# Editing a minibinder against a RimI-like acetylase

The target was a ribosomal protein S18 acetylase RimI-like enzyme from Actinomycetes.

Target sequence: MTVEIRPAVPAEYDAVGELTVEAYSHDGFVRGEYAMTLRAAADRAAKAELWVAADASGLLGTVTYCPVGSVYREIGRDDEGEFRMLGVAGRARGLGIGTALTEHCISRTRELGQRRIVMSSAVYMTTAHRIYERLGFVRLPERDWSPIPGVDLYAFALDL

Starting binder sequence: SRSRDQLIKVVFRIAMYADYLVQEGDPNIEDELLDLVDSSLPNPKLRERARAVARRAARFIEEHQDEPDFEERFERMMMEELEKVNAE

Modelled complex:
Amino acid sequence: MTVEIRPAVPAEYDAVGELTVEAYSHDGFVRGEYAMTLRAAADRAAKAELWVAADASGLLGTVTYCPVGSVYREIGRDDEGEFRMLGVAGRARGLGIGTALTEHCISRTRELGQRRIVMSSAVYMTTAHRIYERLGFVRLPERDWSPIPGVDLYAFALDL
Amino acid sequence: SRSRDQLIKVVFRIAMYADYLVQEGDPNIEDELLDLVDSSLPNPKLRERARAVARRAARFIEEHQDEPDFEERFERMMMEELEKVNAE
Repeated sequence: MTVEIRPAVPAEYDAVGELTVEAYSHDGFVRGEYAMTLRAAADRAAKAELWVAADASGLLGTVTYCPVGSVYREIGRDDEGEFRMLGVAGRARGLGIGTALTEHCISRTRELGQRRIVMSSAVYMTTAHRIYERLGFVRLPERDWSPIPGVDLYAFALDL
Repeated sequence: SRSRDQLIKVVFRIAMYADYLVQEGDPNIEDELLDLVDSSLPNPKLRERARAVARRAARFIEEHQDEPDFEERFERMMMEELEKVNAE
């Protein structure tokens, strides 16, 4: 079975939203209302690039690539790529899906001629941080930020 | 537009913070949501618009938070507010 990375189609949006919420809940990020943002796959597909990893069994993972001009951008400058909301289905963990989706985002950033890709992730998601570090991302502490009181995000960058 | 994008971001943050405050049992939810809006939006017209969303969220919480389907209904109400901002 071959894994394909492609844009989500409209029939998949509800499933992508559920996958994203489940993936974040497994990593201990369960705050209820962040679920609204994670579940809003149709909105992300309209205002950003909603990507999935899939095989014959169905959806394995998702990531939102946030091009310049997208409302979904948080920390990226105009010369940088940004991605958010990387999630891997529980049954697909350990199969390199998160790495493949991140590498896709890196390729998109190169394709767009950008010099760097950035992302931010909650400080308590330490397993995810290790994955990004293994891919060559480094901390970008001057871009750390807090969307609301009590939630702090670490920024990471990879120079291309 | 830039103004619409700023409002969209704040609507998502109102929803996120409201859930945090409900889970913490905060007694001053409306005041906390209004403070979030005021610290997020320096433009008075945008602030006024977002404060209306924050008040609606706070009232919905006050009226419905103990109901068994509260989380789903709150999310739907906040998505409706997001859609209004998208249409403006």

All structures and binding outcomes described here were computed, not measured.

## Tyr20→Ala + Leu82→Ile

Tyr20→Ala + Leu82→Ile was predicted to impair binding relative to the starting design, which remained the running best. In binder helix 1, Tyr20 had rested against target Arg31, whereas alanine made no lasting contact. In helix 4, position 82 traded a glancing contact with target Asp43 for one with Met36. Losing the aromatic ring was a plausible cause, although neither edit was tested alone.

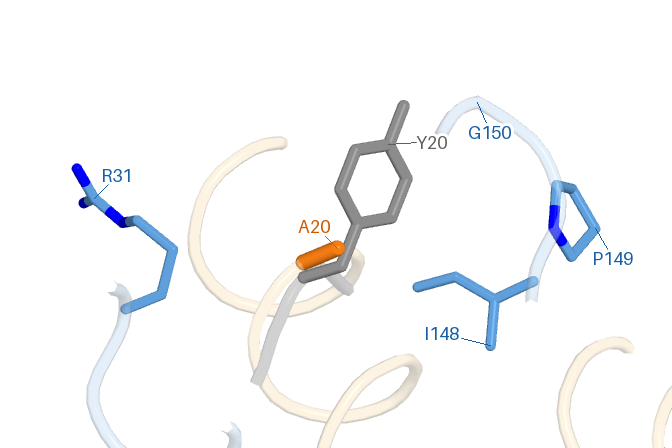
Tyr20→Ala beside target Arg31, Ile148, Pro149 and Gly150, with the old side chain gray, the new one orange and target residues blue. Each close-up shows one of several predicted models, with close polar atoms joined by dashes; some don't hold up in repeat predictions, and the text doesn't count them.

## Asp26→Ser

Asp26→Ser left predicted binding essentially unchanged and was not kept. Neither side chain engaged the target from this binder loop. Elsewhere, binder Asp19 lost its contact and hydrogen bond with target Glu33, at little apparent cost.

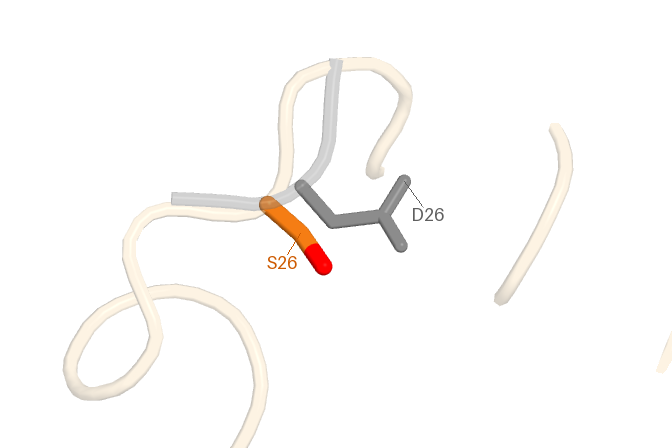
Asp26→Ser, with no target residue near enough to draw.

## Met16→Val + Gln23→Glu

Met16→Val + Gln23→Glu, both in helix 1, brought a large predicted loss and was dropped. Met16 had nestled against target Tyr34, Pro147 and Ile148, while Gln23 had hydrogen-bonded to the backbone of target Arg31. The variant could not be placed reliably on the target, so its contacts were unknown. Valine, short and less suited to helices, may have filled methionine's place poorly, but the new charge could also have mattered.

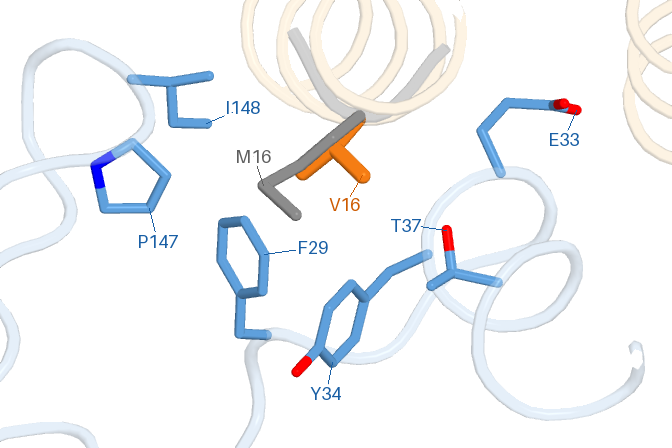
Met16→Val among target Phe29, Tyr34, Pro147 and Ile148.

## Glu75→Val + Met79→Glu

With Glu75→Val + Met79→Glu in helix 4, the design was expected to be a much weaker binder, and neither edit stayed. Both original residues had touched target Met36, and Glu75 had formed a salt bridge with target Arg39. No dependable bound structure emerged. One possible reason was that charged glutamate at position 79 made a poor neighbor for the target's nonpolar methionine.

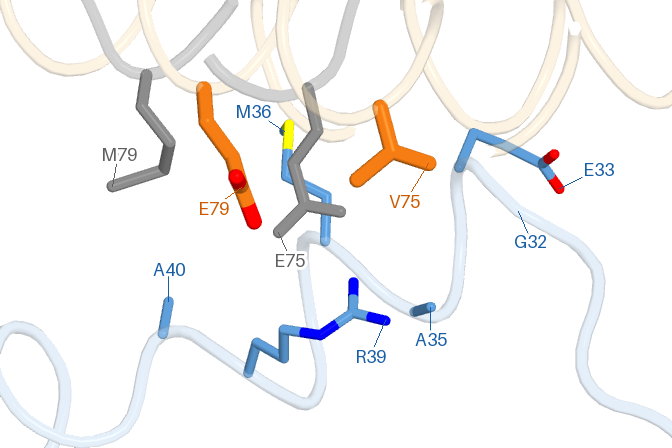
Glu75→Val + Met79→Glu near target Ala35, Met36, Arg39 and Ala40.

## Phe12→Met + Asn86→Tyr

Phe12→Met + Asn86→Tyr came out far behind in the prediction and was discarded. Phe12 in helix 1 had lain against target Met36, Thr37 and Tyr72, and Asn86 in helix 4 had hydrogen-bonded to target Lys47. The variant's placement was uncertain, leaving both the lost ring at position 12 and the added bulk at 86 as candidate causes.

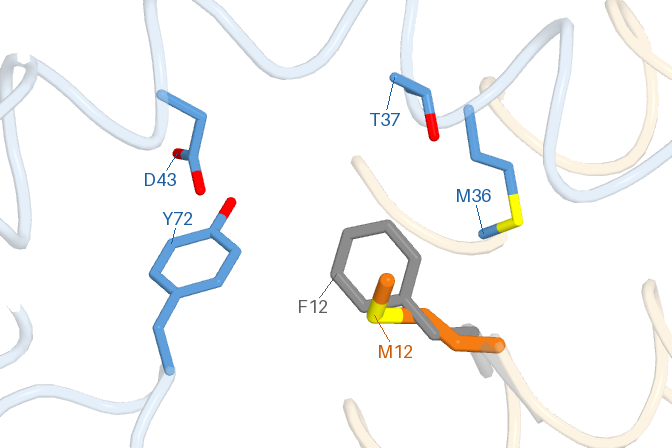
Phe12→Met beside target Met36, Thr37, Asp43 and Tyr72.

## Ile8→Arg + Phe12→Tyr + Tyr17→Arg + Gln23→Phe

Ile8→Arg + Phe12→Tyr + Tyr17→Arg + Gln23→Phe was predicted to impair binding severely, so the starting design stood. Along helix 1, Ile8 had met target Val71, Phe12 the target's Met36 patch, Tyr17 target Ile148 and Pro149, and Gln23 target Arg31. Arginines may have suited those nonpolar partners badly, but without a trustworthy complex or separate tests, no single edit could be blamed.

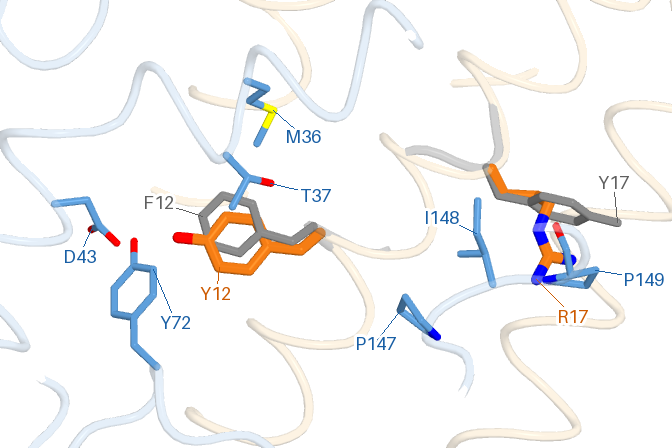
Phe12→Tyr + Tyr17→Arg overlaid on the earlier design's pose, near target Met36, Tyr72, Ile148 and Pro149.

## Ala15→Met

Ala15→Met alone produced a large predicted loss and was rejected. Alanine in helix 1 had sat against target Met36, while the variant had no reliable bound arrangement. The space probably accommodated only a small side chain.

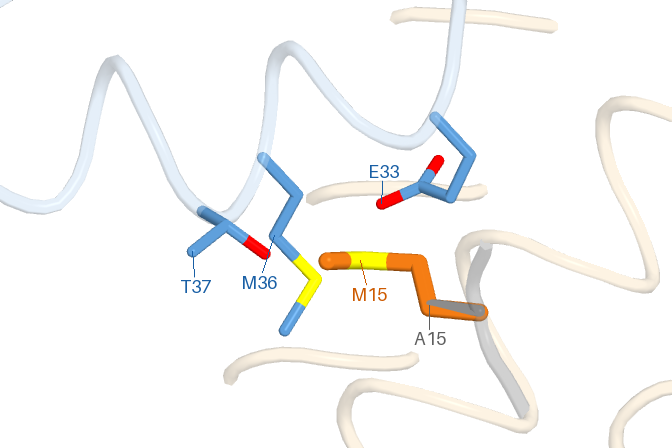
Ala15→Met overlaid on the earlier design's pose, beside target Glu33, Met36 and Thr37.

## Asp19→Ser

Asp19→Ser was predicted to improve binding, and this variant became the running best. Aspartate in helix 1 had hydrogen-bonded to the backbone of target Gly32 and Glu33; serine simply rested against Glu33. Farther away, binder Asn86 gained a hydrogen bond to target Asp43. Removing a negative charge beside a glutamate may have been worth more than the hydrogen bonds it cost.

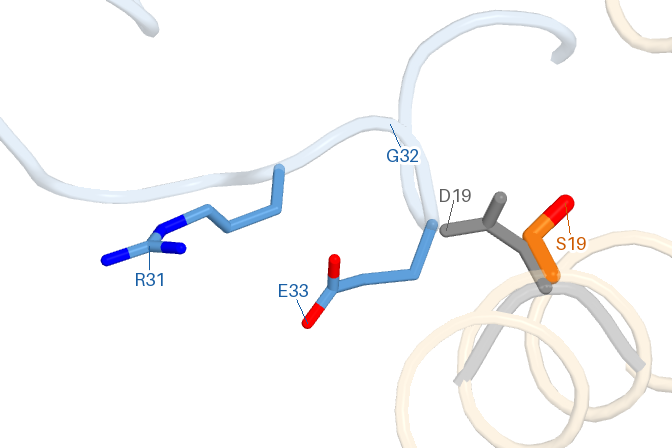
Asp19→Ser beside target Arg31, Gly32 and Glu33.

## Ile8→Thr + Glu24→Arg

Ile8→Thr + Glu24→Arg came out ahead in the prediction, and both helix 1 edits were carried forward. Threonine preserved isoleucine's contact with target Val71, and position 24 had no steady partner before or after. Binder Leu82 gained contact with target Asp43, while binder Leu36 lost target Ile148. These shifts did not clearly explain the result, though a more positive binder might have suited nearby acidic target residues.

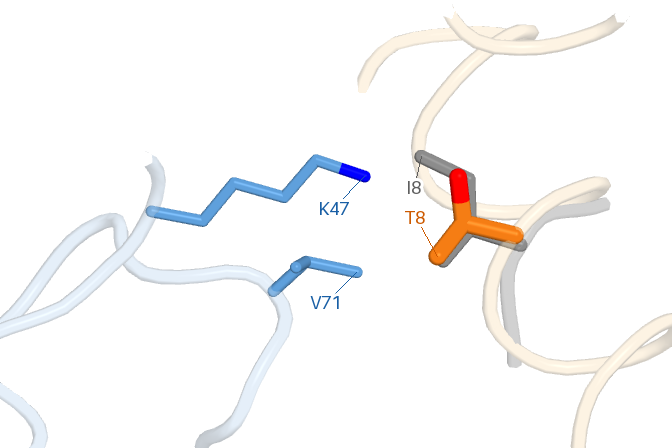
Ile8→Thr near target Lys47 and Val71.

## Ala15→Ser + Met16→Trp

Ala15→Ser + Met16→Trp gave a predicted gain and joined the running best. In helix 1, serine, still small, settled against target Met36, which alanine had by then only grazed. Tryptophan kept methionine's contacts with target Glu33, Tyr34, Pro147 and Ile148 and also reached Phe29 and Val151. Binder Arg13 picked up target Trp145, and binder Tyr20 target Val151. A snugger overall fit was a reasonable explanation, but this variant did not separate the edits.

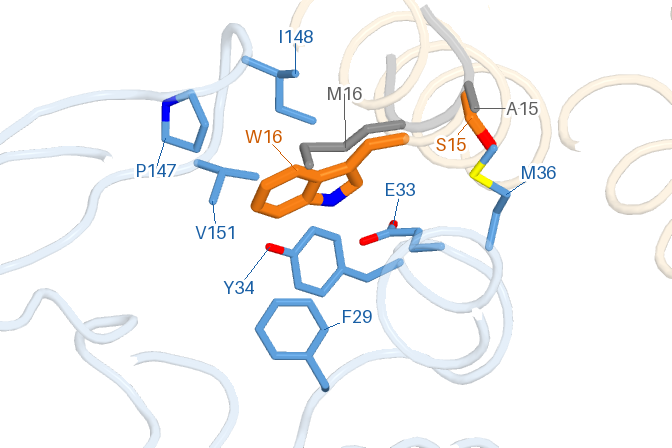
Ala15→Ser + Met16→Trp among target Phe29, Tyr34, Met36, Ile148 and Val151.

## Thr8→Glu + Glu75→Leu

The variant carrying Thr8→Glu + Glu75→Leu was expected to be a weaker binder and was set aside. Glu8 in helix 1 retained target Val71 and formed a salt bridge with Lys47, but also approached the target's negative Asp43. Leu75 in helix 4 touched target Ala35 and Met36 but gave up Arg39, whose salt bridge passed to binder Glu72. Charge repulsion at position 8 or lost packing against target Arg39 could have outweighed the new pairings.

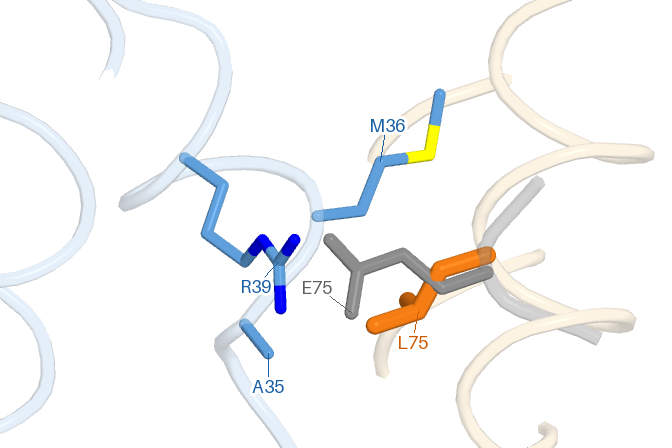
Glu75→Leu beside target Ala35, Met36 and Arg39.

## Phe12→Leu

Phe12→Leu came out behind in the prediction, so phenylalanine stayed in helix 1. Leucine held on to target Met36 and Tyr72 but no longer reached Thr37 or Ala40, and binder Trp16 lost target Phe29. Being hydrophobic was apparently not enough: the broad ring seemed to cover this patch better.

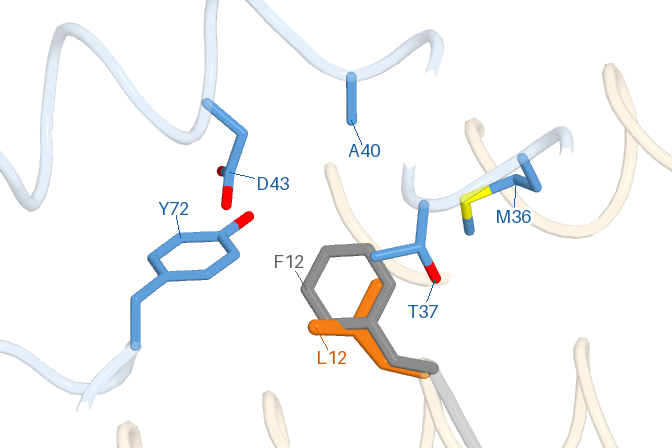
Phe12→Leu among target Met36, Thr37, Ala40 and Tyr72.

## Arg13→His

Arg13→His was predicted to impair binding greatly and was not adopted. Arginine in helix 1 had leaned on target Trp145, whereas histidine met Ile148. Binder Thr8 lost target Val71, binder Lys9 lost its hydrogen bond to the backbone of target Arg73, and binder Phe12 exchanged target Tyr72 for Asp43. These spreading changes suggested that the long, positive arginine helped seat this stretch of helix.

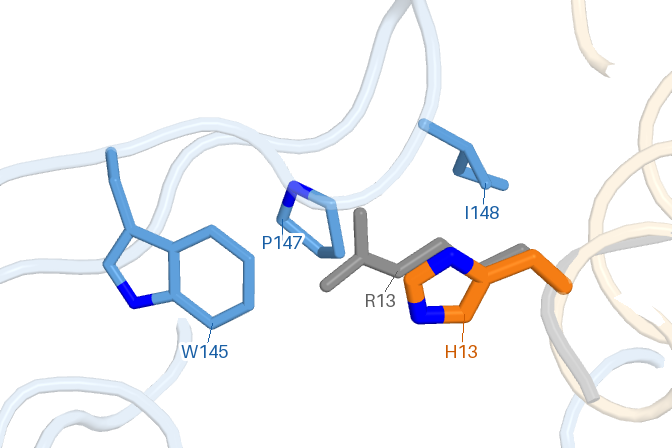
Arg13→His near target Trp145, Pro147 and Ile148.

## Ile29→Val + Glu30→Arg + Ile61→Val + Glu75→Tyr

With Ile29→Val + Glu30→Arg + Ile61→Val + Glu75→Tyr, the design was expected to be a stronger binder and became the running best. Positions 29 and 30 in helix 2 and 61 in helix 3 made no lasting target contact in either form. Tyr75 in helix 4 lay against target Met36 and Arg39, as glutamate had, while binder Glu72 took over the salt bridge. The ring may have offered a broader surface to both target side chains, but the other edits could have contributed through shape or charge.

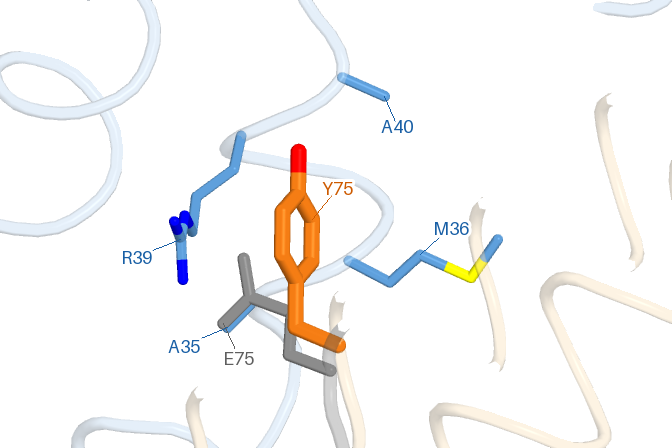
Glu75→Tyr beside target Ala35, Met36, Arg39 and Ala40.

## Trp16→Met

Trp16→Met came out about level in the prediction, and the running best kept tryptophan. Methionine in helix 1 maintained contact with target Glu33, Tyr34, Pro147 and Ile148 but not Val151. Binder Gln23 gained packing against target Arg31, and binder Phe12 lost target Ala40. Tryptophan's extra reach thus seemed dispensable here, a caution against crediting it alone for the earlier gain.

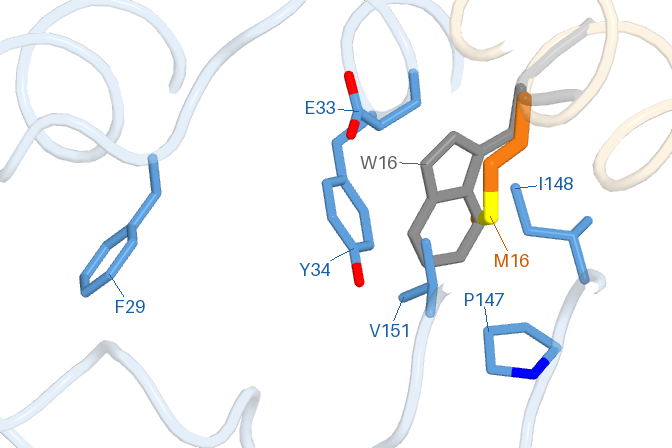
Trp16→Met among target Glu33, Tyr34, Pro147, Ile148 and Val151.

## Asp5→Ser + Tyr20→Phe

Asp5→Ser + Tyr20→Phe, both in helix 1, led to a large predicted loss and was not retained. Position 5 still touched target Val71, and position 20 still met target Glu33, Ile148, Gly150 and Val151. Binder Arg13 gained a salt bridge to target Glu74, while binder Leu82 lost target Asp43. The contacts did not account for so large a drop.

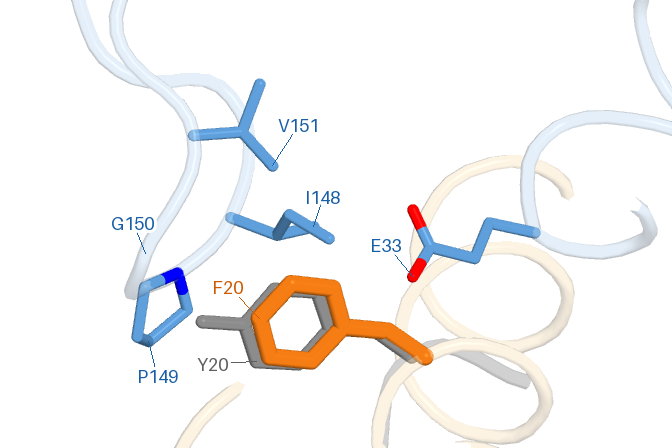
Tyr20→Phe beside target Glu33, Ile148, Gly150 and Val151.

## The overall best design

The best design carried Ile8→Thr + Ala15→Ser + Met16→Trp + Asp19→Ser + Glu24→Arg + Ile29→Val + Glu30→Arg + Ile61→Val + Glu75→Tyr and came out far ahead of the start in the prediction. In its confidently modelled interface, binder Arg24 formed a salt bridge with target Glu33, and binder Arg13 hydrogen-bonded to the backbone of target Pro147.

Final binder sequence: SRSRDQLTKVVFRISWYASYLVQRGDPNVRDELLDLVDSSLPNPKLRERARAVARRAARFVEEHQDEPDFEERFYRMMMEELEKVNAE

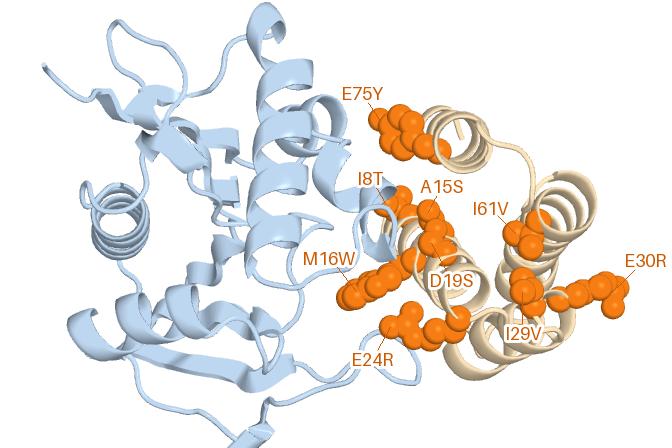
The whole final complex, with the target pale blue, the binder pale orange and side chains that differ from the start as orange spheres.

## What the predictions favored for this target

Binder helices 1 and 4 carried the interface. Around target Met36, the predictions favored phenylalanine at binder position 12 and a small residue, alanine or serine, at 15, supported in the best design by Tyr75, Met78, Met79 and Leu82. Along the target loop from Trp145 to Val151, they favored arginine at binder position 13 and a large nonpolar side chain, methionine or tryptophan, at 16, with tyrosines retained at 17 and 20.

Near target Glu33, neutral serine was preferred to aspartate at binder position 19. Other polar links in the best design joined binder Lys9 and Gln23 to the target backbone, binder Glu72 to target Arg39, and binder Asn86 to target Asp43 and Lys47.

The clearest things to avoid in the binder, each shown by a single edit, were leucine at 12, histidine at 13 and the bulk of methionine at 15. Evidence from combined edits also argued, less firmly, against charges at 8, 17 or 79, valine at 16, valine or leucine at 75, and replacing Tyr20.